Interviewer: The residue that catches my eye at this site is its only tryptophan, which sits on a helix. The target is an ABM domain-containing protein, and the chain shown may be just one domain of it.
Target sequence: MPSASRPAPPYYAAIFTSRRRKQVRGKSDGYDLMSAEMANLVSSQSGFLGSESARRPDGVGITVAFFKDEASILAWRNNPDHSVAQRLGREKFYDEYELTIAKVERSYGWKWEGVEAKAKI
The binder is a 68-residue minibinder.
Starting binder: SSPREREARALAVLVPHFREWLRVLERGEGASPEELRRAGERVRRAFRAFPDRSPDQLFDLAFMLVTL
What does the binder meet there?

Designer: That tryptophan is the target's Trp76. Around it lies a mostly nonpolar surface, including Phe16, Phe48, Phe67 and Phe93, edged with charge: Arg20, Arg55 and Arg87 on one hand, Asp81 on the other. The binder is three helices, and helices 1 and 3 make most of the modelled contacts. Structures and outcomes alike are computed, not measured: every effect I report rests on an interface score from a structure prediction model.

Interviewer: Take R42N/D56M first. One mutation is on helix 2, the other on helix 3, and both remove a charge.

Designer: The pair is predicted to leave binding about level, so the starting binder remains the working design. Binder Arg42 only grazes the target's Ala36 and Met38, and Asn42 has no lasting contact. Binder Asp56 forms a salt bridge with target Arg20; Met56 gives that up but still lies against Arg20. That remaining contact may offset the lost charge pairing.

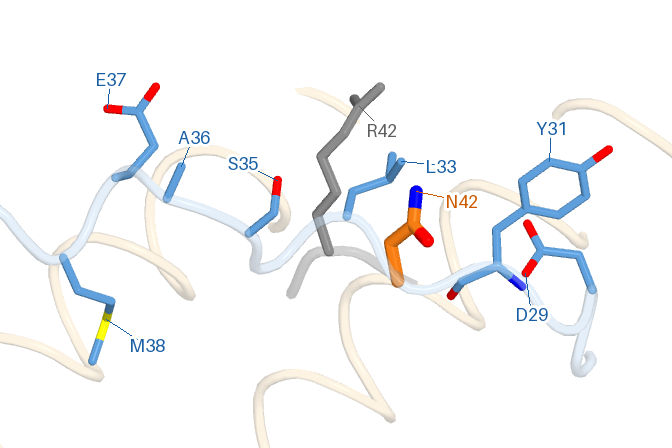
R42N in close-up, with the old side chain gray, the new one orange and target residues, including Leu33, Ala36 and Met38, in blue. Here and below, any dashes link polar atoms that lie close in one sampled model; the discussion ignores those that don't recur across predictions.

Interviewer: Next is E7L/A39V/L68R, which puts a charge at the binder's C-terminal end.

Designer: This design underperforms in silico, and the working design stays put. Binder Leu68 starts out among the target's Phe67, Ile73, Arg77 and Leu99, while Ala39 shares a backbone hydrogen bond with target Ser35 and Glu7 makes only slight contact. With all three changed, the model finds no placement it trusts, so there are no new contacts to read. An arginine suits a nonpolar pocket poorly, which may contribute, but the three mutations can't be separated.

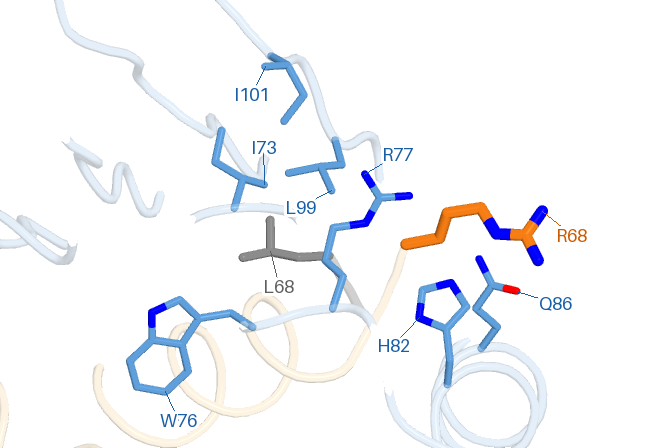
L68R beside the target's Ile73, Trp76, Arg77 and Leu99.

Interviewer: Then R45W, by itself on helix 2. A long charged chain becomes a broad aromatic one.

Designer: It is predicted to stabilize the complex, and W45 joins the working design. The old Arg45 hardly reaches target Ala36. Trp45 rests against the target's Glu37, Met38 and Ala39. Since this mutation stands alone, the gain belongs to it, and the likely reason is the larger nonpolar surface it buries.

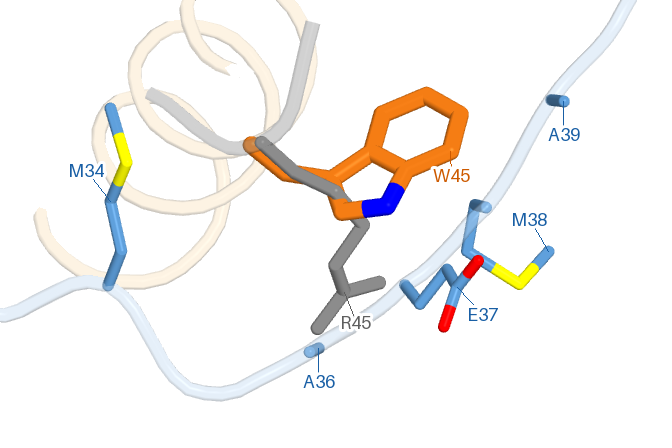
R45W next to the target's Ala36, Glu37, Met38 and Ala39.

Interviewer: D56I is also a single mutation. It swaps an acid for a branched nonpolar side chain.

Designer: The complex is predicted to bind more weakly, so Asp56 is kept. Asp56 holds target Arg20 through a salt bridge and a backbone hydrogen bond. Ile56 loses both and only brushes the target's Tyr31 and Arg55. Binder Asp60 also drops its own salt bridge with Arg20. I infer that Arg20 needs a partner here: Met56 at least stayed against it, whereas Ile56 does not.

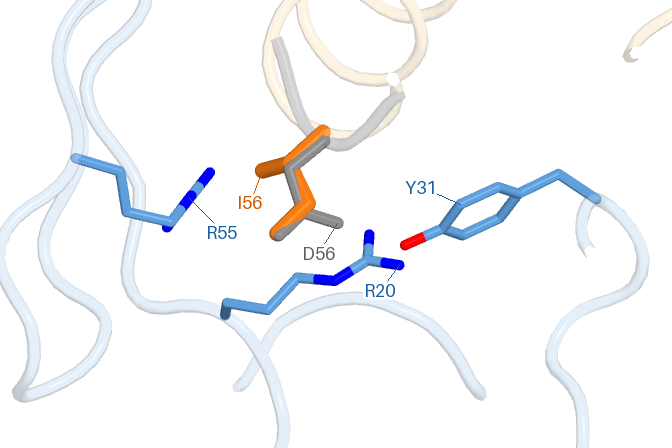
D56I near the target's Arg20, Tyr31 and Arg55.

Interviewer: What about R23K/D60E/F63I? Two of these keep their charge, and the third trims an aromatic ring to an aliphatic chain.

Designer: Together they are predicted to destabilize the complex, and none is carried forward. Lys23 keeps the salt bridge with target Asp81, and Glu60 keeps those with target Arg20 and Arg55, though it leaves Phe16. The widest loss is at position 63. Phe63 touches the target's Phe16, Ala85, Gly89, Phe93, Tyr94 and Tyr97, while Ile63 keeps only Phe93 and Tyr94. The smaller side chain probably fills the pocket less well, but the trio doesn't prove it.

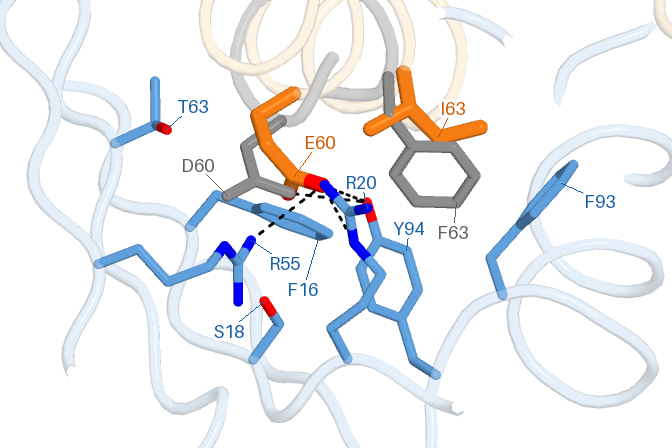
D60E and F63I near the target's Phe16, Arg20, Arg55, Phe93 and Tyr94.

Interviewer: R4L/A8I/L68M makes the binder greasier at both ends.

Designer: No real difference is predicted, and the working design is unchanged. Arg4 loses its hydrogen bonds to the target backbone at Ala4 and Leu49, but Leu4 stays on Leu49 and adds Phe48. Ile8 touches Phe48 just as Ala8 does. Met68 remains among Phe67, Ile73 and Leu99, trading contact with the Arg77 side chain for Trp76. Polar contacts lost and nonpolar ones gained may roughly cancel.

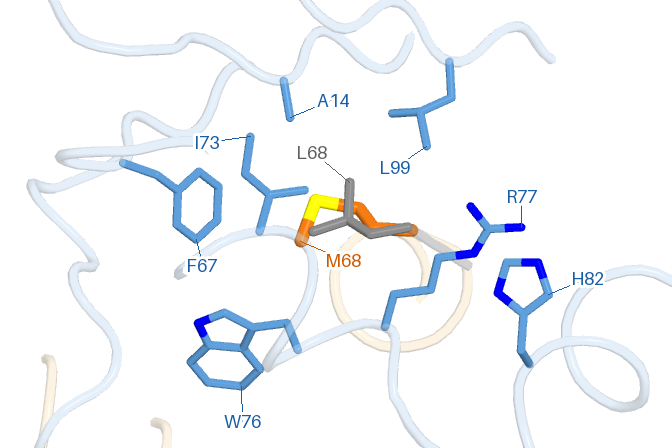
L68M among the target's Phe67, Ile73, Trp76, Arg77 and Leu99.

Interviewer: Now V66Q/T67L, neighbors near the end of helix 3, where one turns polar and the other nonpolar.

Designer: Again the prediction is a near tie, so Val66 and Thr67 stay. Gln66 gives up packing on target Ala85 and gains hydrogen bonds to Asn79. Leu67 keeps its backbone bond to target His82 and spreads over Phe16, Ala85, Gln86 and Tyr97. Meanwhile, binder Phe63 loses Phe16 and Tyr97, and binder Leu22 loses Phe93. The new contacts seem to come at the expense of old ones.

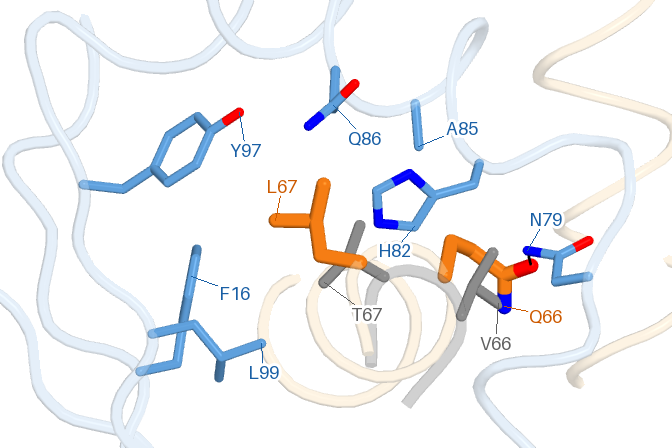
V66Q and T67L beside the target's Asn79, His82, Ala85 and Gln86.

Interviewer: V15W/Q57E puts a second large aromatic on the binder, this time on helix 1, and an acid on helix 3.

Designer: This design outperforms the working design in silico, and both mutations are kept. Val15 already touches target Trp76; Trp15 covers Trp76 and reaches Asn79 too. Glu57 still lies against target Ser53 but loses Gln57's hydrogen bond to that residue's backbone. More aromatic surface against Trp76 is a plausible source of the gain, although the pair is never split.

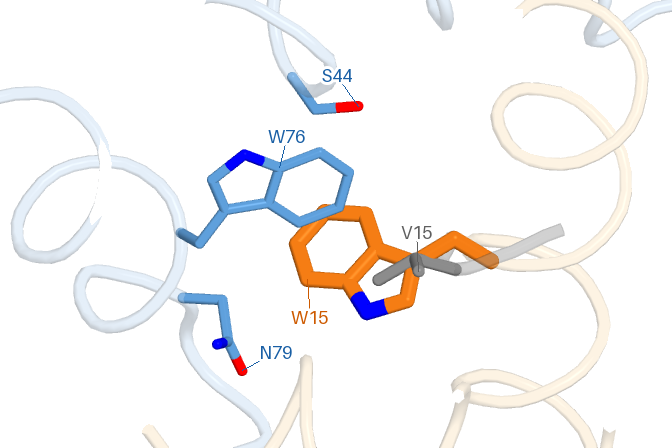
V15W against the target's Trp76 and Asn79.

Interviewer: L11V/W21I/R37K looks mild on paper: two nonpolar residues shrink, and one positive charge swaps for another.

Designer: It is predicted to bind far more weakly, the drop is large, and all three are discarded. In the working design, binder Leu11 touches the target's Phe48 and Trp76, Trp21 touches Phe93, and Arg37 has no steady contact. With the trio in place, the model can't settle on a pose. Lost nonpolar bulk on helix 1 may matter, but nothing shows which mutation is responsible.

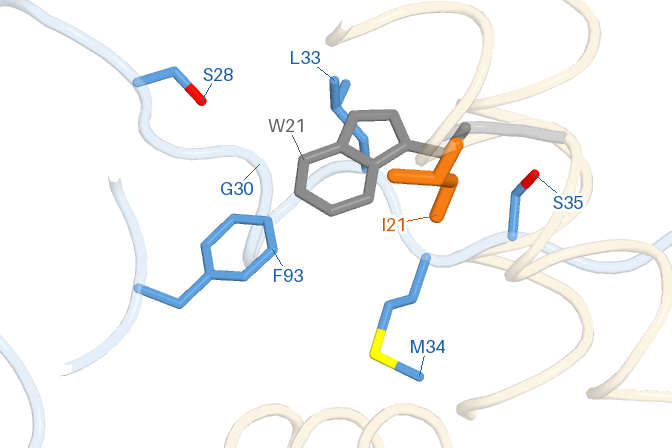
W21I, drawn with the target's Leu33, Met34, Ser35 and Phe93.

Interviewer: P16A/W21Y/E26D also falls on helix 1. A proline goes, a tryptophan becomes tyrosine, and an acid gets shorter.

Designer: Tighter binding is predicted, and all three enter the working design. Ala16 meets target Met38 where Pro16 met Leu41. Tyr21 loses the contact with Phe93, yet Asp26 holds the same salt bridge with target Arg87 that Glu26 did. Elsewhere, binder Glu7 and Ala8 now touch Phe48, and Ala12 touches Trp76. Alanine generally suits a helix better than proline, which may help, but the credit can't be divided.

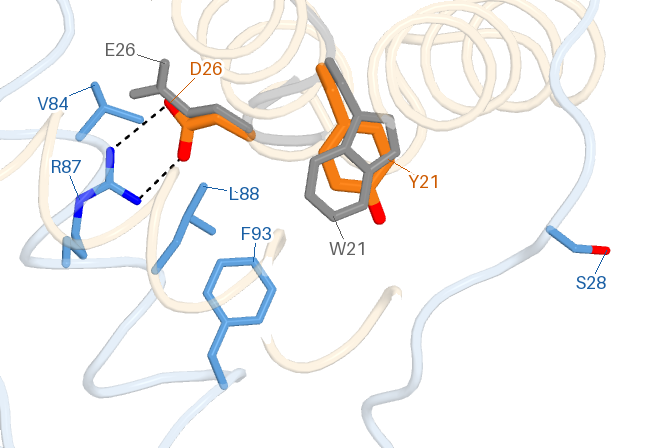
W21Y and E26D near the target's Val84, Arg87, Leu88 and Phe93.

Interviewer: R44Y/L68I: an aromatic on helix 2 and a branched residue at the C-terminus.

Designer: The pair is predicted to destabilize the complex, so Arg44 and Leu68 remain. The direct contacts don't explain that. Tyr44 bonds to the target backbone at Gly26 and also touches Lys27 and Ser28, while Arg44 engages only Ser28. Ile68 keeps everything Leu68 touches and adds Ala14 and Ile101. Farther off, binder Ala12 slips from Trp76 to Leu41, but whether that accounts for the result is unclear.

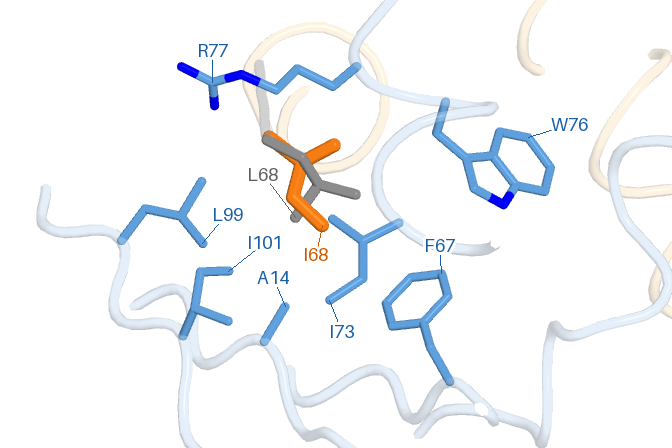
L68I among the target's Ala14, Phe67, Ile73, Leu99 and Ile101.

Interviewer: With G40E/R44H, position 44 changes again, and a nearby glycine gains a negative charge.

Designer: Here the design outperforms in silico, and Glu40 and His44 are both carried forward. His44 still packs on target Ser28 but loses Arg44's hydrogen bond to its backbone. Neither Gly40 nor Glu40 has a steady target contact. Several contacts elsewhere also disappear, such as binder Leu25 with Leu88, so the contacts give no clear reason for the gain.

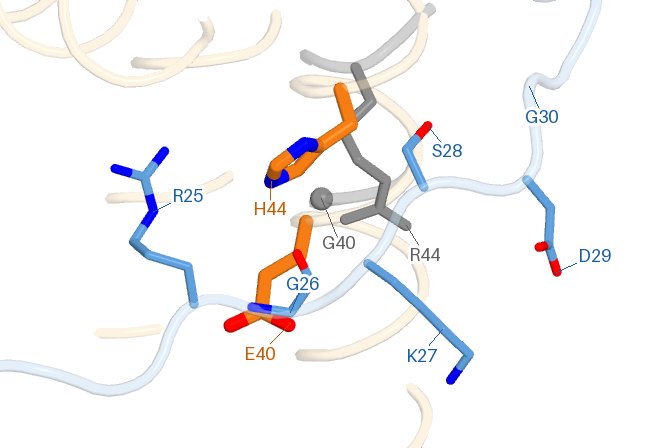
G40E and R44H near the target's Arg25, Lys27, Ser28 and Asp29.

Interviewer: R42K/F59K leaves one charge as it was and introduces another in place of a phenylalanine.

Designer: Weaker binding is what the model predicts, and the working design holds. Position 42 just grazes target Leu33 with either residue. Phe59 packs on target Arg20 and Phe93, whereas Lys59 merely brushes Arg20 and Tyr94. The loss of nonpolar contact with Phe93 is the likelier cause, though R42K came along.

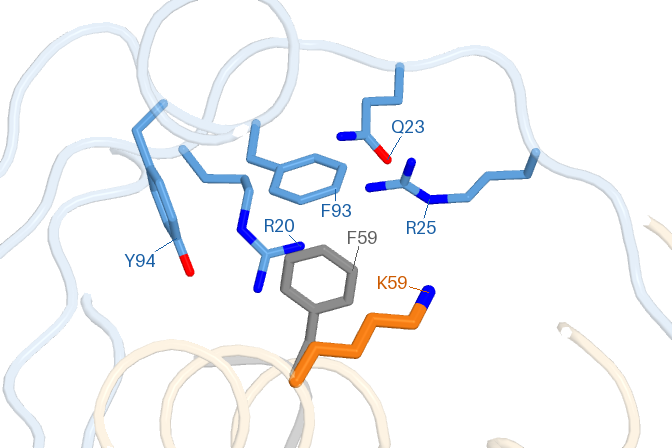
F59K near the target's Arg20, Phe93 and Tyr94.

Interviewer: Does a nonpolar replacement behave differently? D26L/F59L puts leucine at position 59 and also at 26.

Designer: This one underperforms too, and Asp26 and Phe59 stay. Leu59 keeps target Arg20 but, like Lys59, loses Phe93. Leu26 still lies on the target's Val84 and Arg87, without the salt bridge to Arg87. Either loss could weaken the predicted complex, and the pair can't say which counts more.

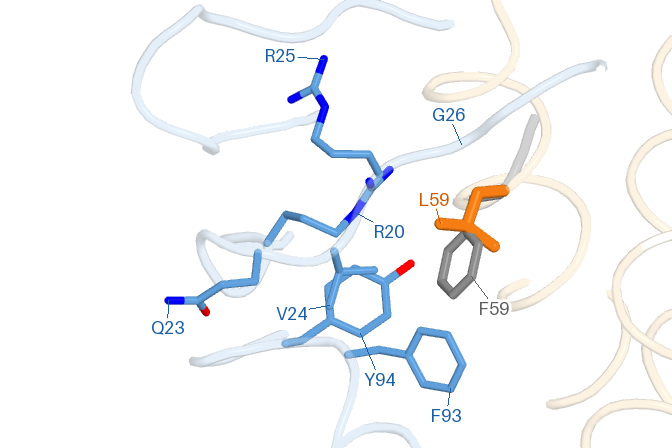
F59L beside the target's Arg20, Phe93 and Tyr94.

Interviewer: R9F/F63L moves an aromatic ring, in effect: one appears on helix 1 and one leaves helix 3.

Designer: The complex is predicted to be destabilized, and neither mutation is kept. Phe9 finds the target's Ala39 and Val42, where Arg9 has no lasting contact. Leu63, however, keeps only Ala85 and Tyr94 of Phe63's six partners. As with Ile63, contact with Phe16, Gly89 and Tyr97 is gone, so a side chain too small for this pocket is a fair inference, though not an isolated one.

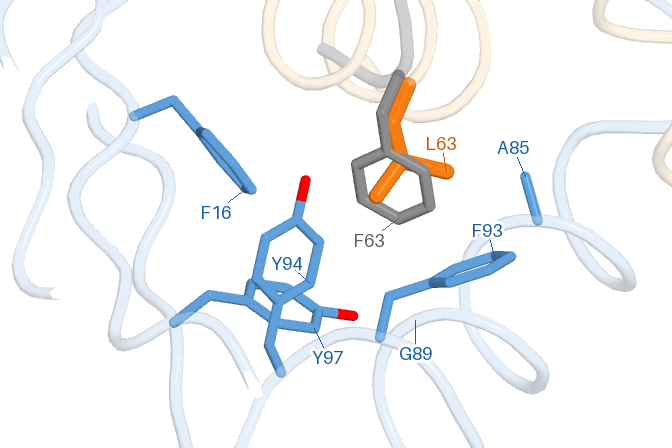
F63L among the target's Phe16, Ala85, Gly89, Phe93, Tyr94 and Tyr97.

Interviewer: L25Y is a lone mutation on helix 1, adding a ring and a hydroxyl.

Designer: Predicted binding is essentially unchanged, and Leu25 remains. Tyr25 keeps target Lys92 and Phe93 and regains Leu88, while binder Trp45 loses its contact with Leu33. The two shifts may balance, and the position appears to accept either side chain.

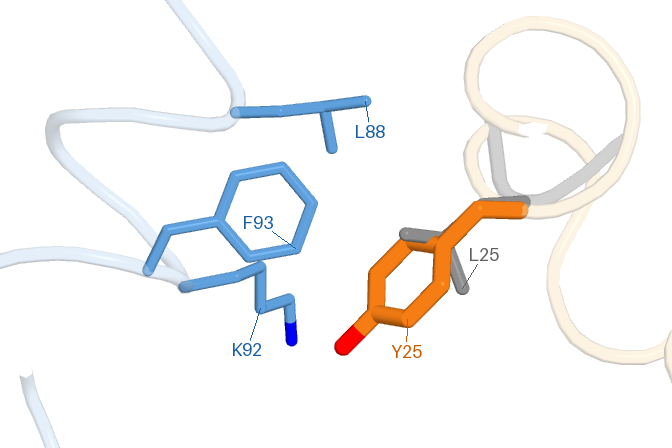
L25Y against the target's Leu88, Lys92 and Phe93.

Interviewer: A12R/V66L puts a long charged chain near the target's tryptophan and a slightly larger nonpolar one on helix 3.

Designer: It is predicted to bind more weakly, so Ala12 and Val66 are retained. The contacts at the two sites don't say why. Arg12 touches target Val42 and Trp76 exactly as Ala12 does, and Leu66 keeps both the packing on Ala85 and the backbone bond to Asn79. Nearby, binder Arg19 shifts from Asn79 to Pro80, and Trp45 loses Leu33.

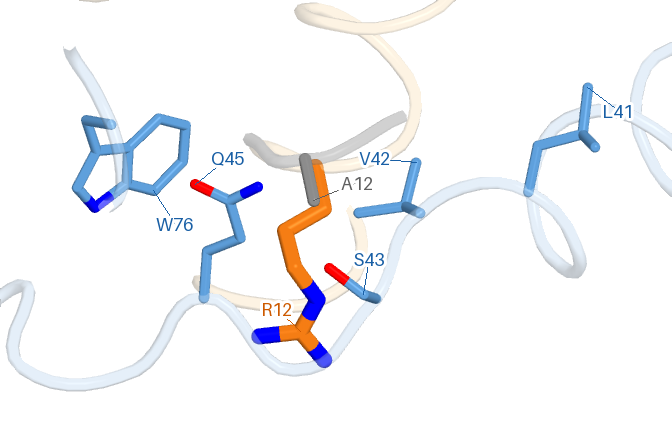
A12R near the target's Leu41, Val42 and Trp76.

Interviewer: And W45R/L61E/M64F? It returns position 45 to arginine and changes two nonpolar residues on helix 3.

Designer: The design underperforms in silico, and nothing from it is kept. Trp45 covers the target's Leu33 and Met34; Arg45 turns to Gly30 and Tyr31 instead. Glu61 gains a hydrogen bond to target Ser51 and still touches Thr63, and Phe64 keeps all of Met64's partners. Undoing R45W fits the earlier single-mutation gain, but the other two changes may share the blame.

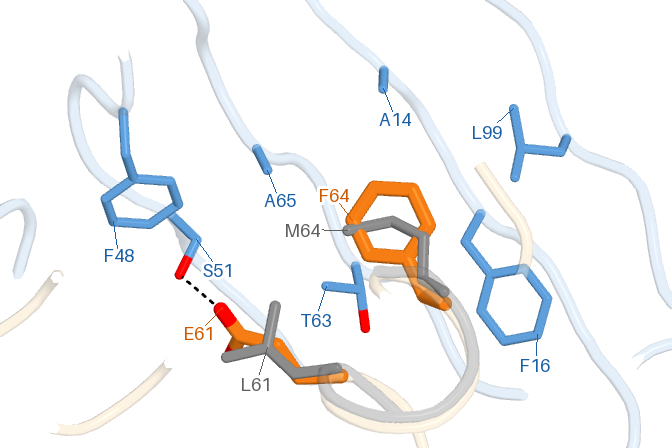
L61E and M64F near the target's Ala14, Phe16, Ser51, Thr63 and Leu99.

Interviewer: So which design is best overall?

Designer: The one carrying R45W, V15W/Q57E, P16A/W21Y/E26D and G40E/R44H. Its predicted advantage over the starting binder is large, and the model is confident of its interface.
Final binder: SSPREREARALAVLWAHFREYLRVLDRGEGASPEELRRAEERVHWAFRAFPDRSPDELFDLAFMLVTL

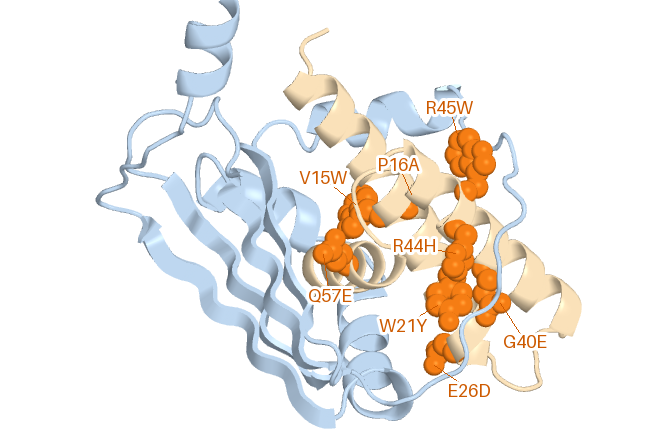
The whole final complex, with the target pale blue, the binder pale orange and the side chains that differ from the start shown as orange spheres.

Interviewer: What does this target want from a binder?

Designer: The predictions favor broad nonpolar contact from helices 1 and 3, with charges placed opposite the target's own. On helix 3, Phe63 is the residue to protect: both smaller replacements lose much of its pocket, and both designs fall behind. Phe59 looks similar, since lysine and leucine each lose target Phe93, though always alongside another mutation. Position 68 appears to want a nonpolar side chain; methionine holds level in company, while the sets with isoleucine or arginine do worse.

For aromatics, Trp45 has the clearest support because it is tested alone. Trp15 against target Trp76 looks favorable but arrives with Q57E. Position 25 takes leucine or tyrosine equally.

For charge, an acid at 56 suits target Arg20. Isoleucine there is worse on its own, though methionine breaks even alongside R42N. Asp60 pairs with Arg20 and Arg55, an acid at 26 pairs with Arg87, and Arg19 and Arg23 face Asp81.

What to avoid, as far as the predictions go, is trimming Phe63 or Phe59, leaving Arg20 without a partner, and changing Leu11, Trp21 and Arg37 together as L11V/W21I/R37K does. Contact counting also has limits: G40E/R44H gains without a visible reason, and R44Y/L68I adds contacts yet loses. Whether any of these designs really binds is still unknown.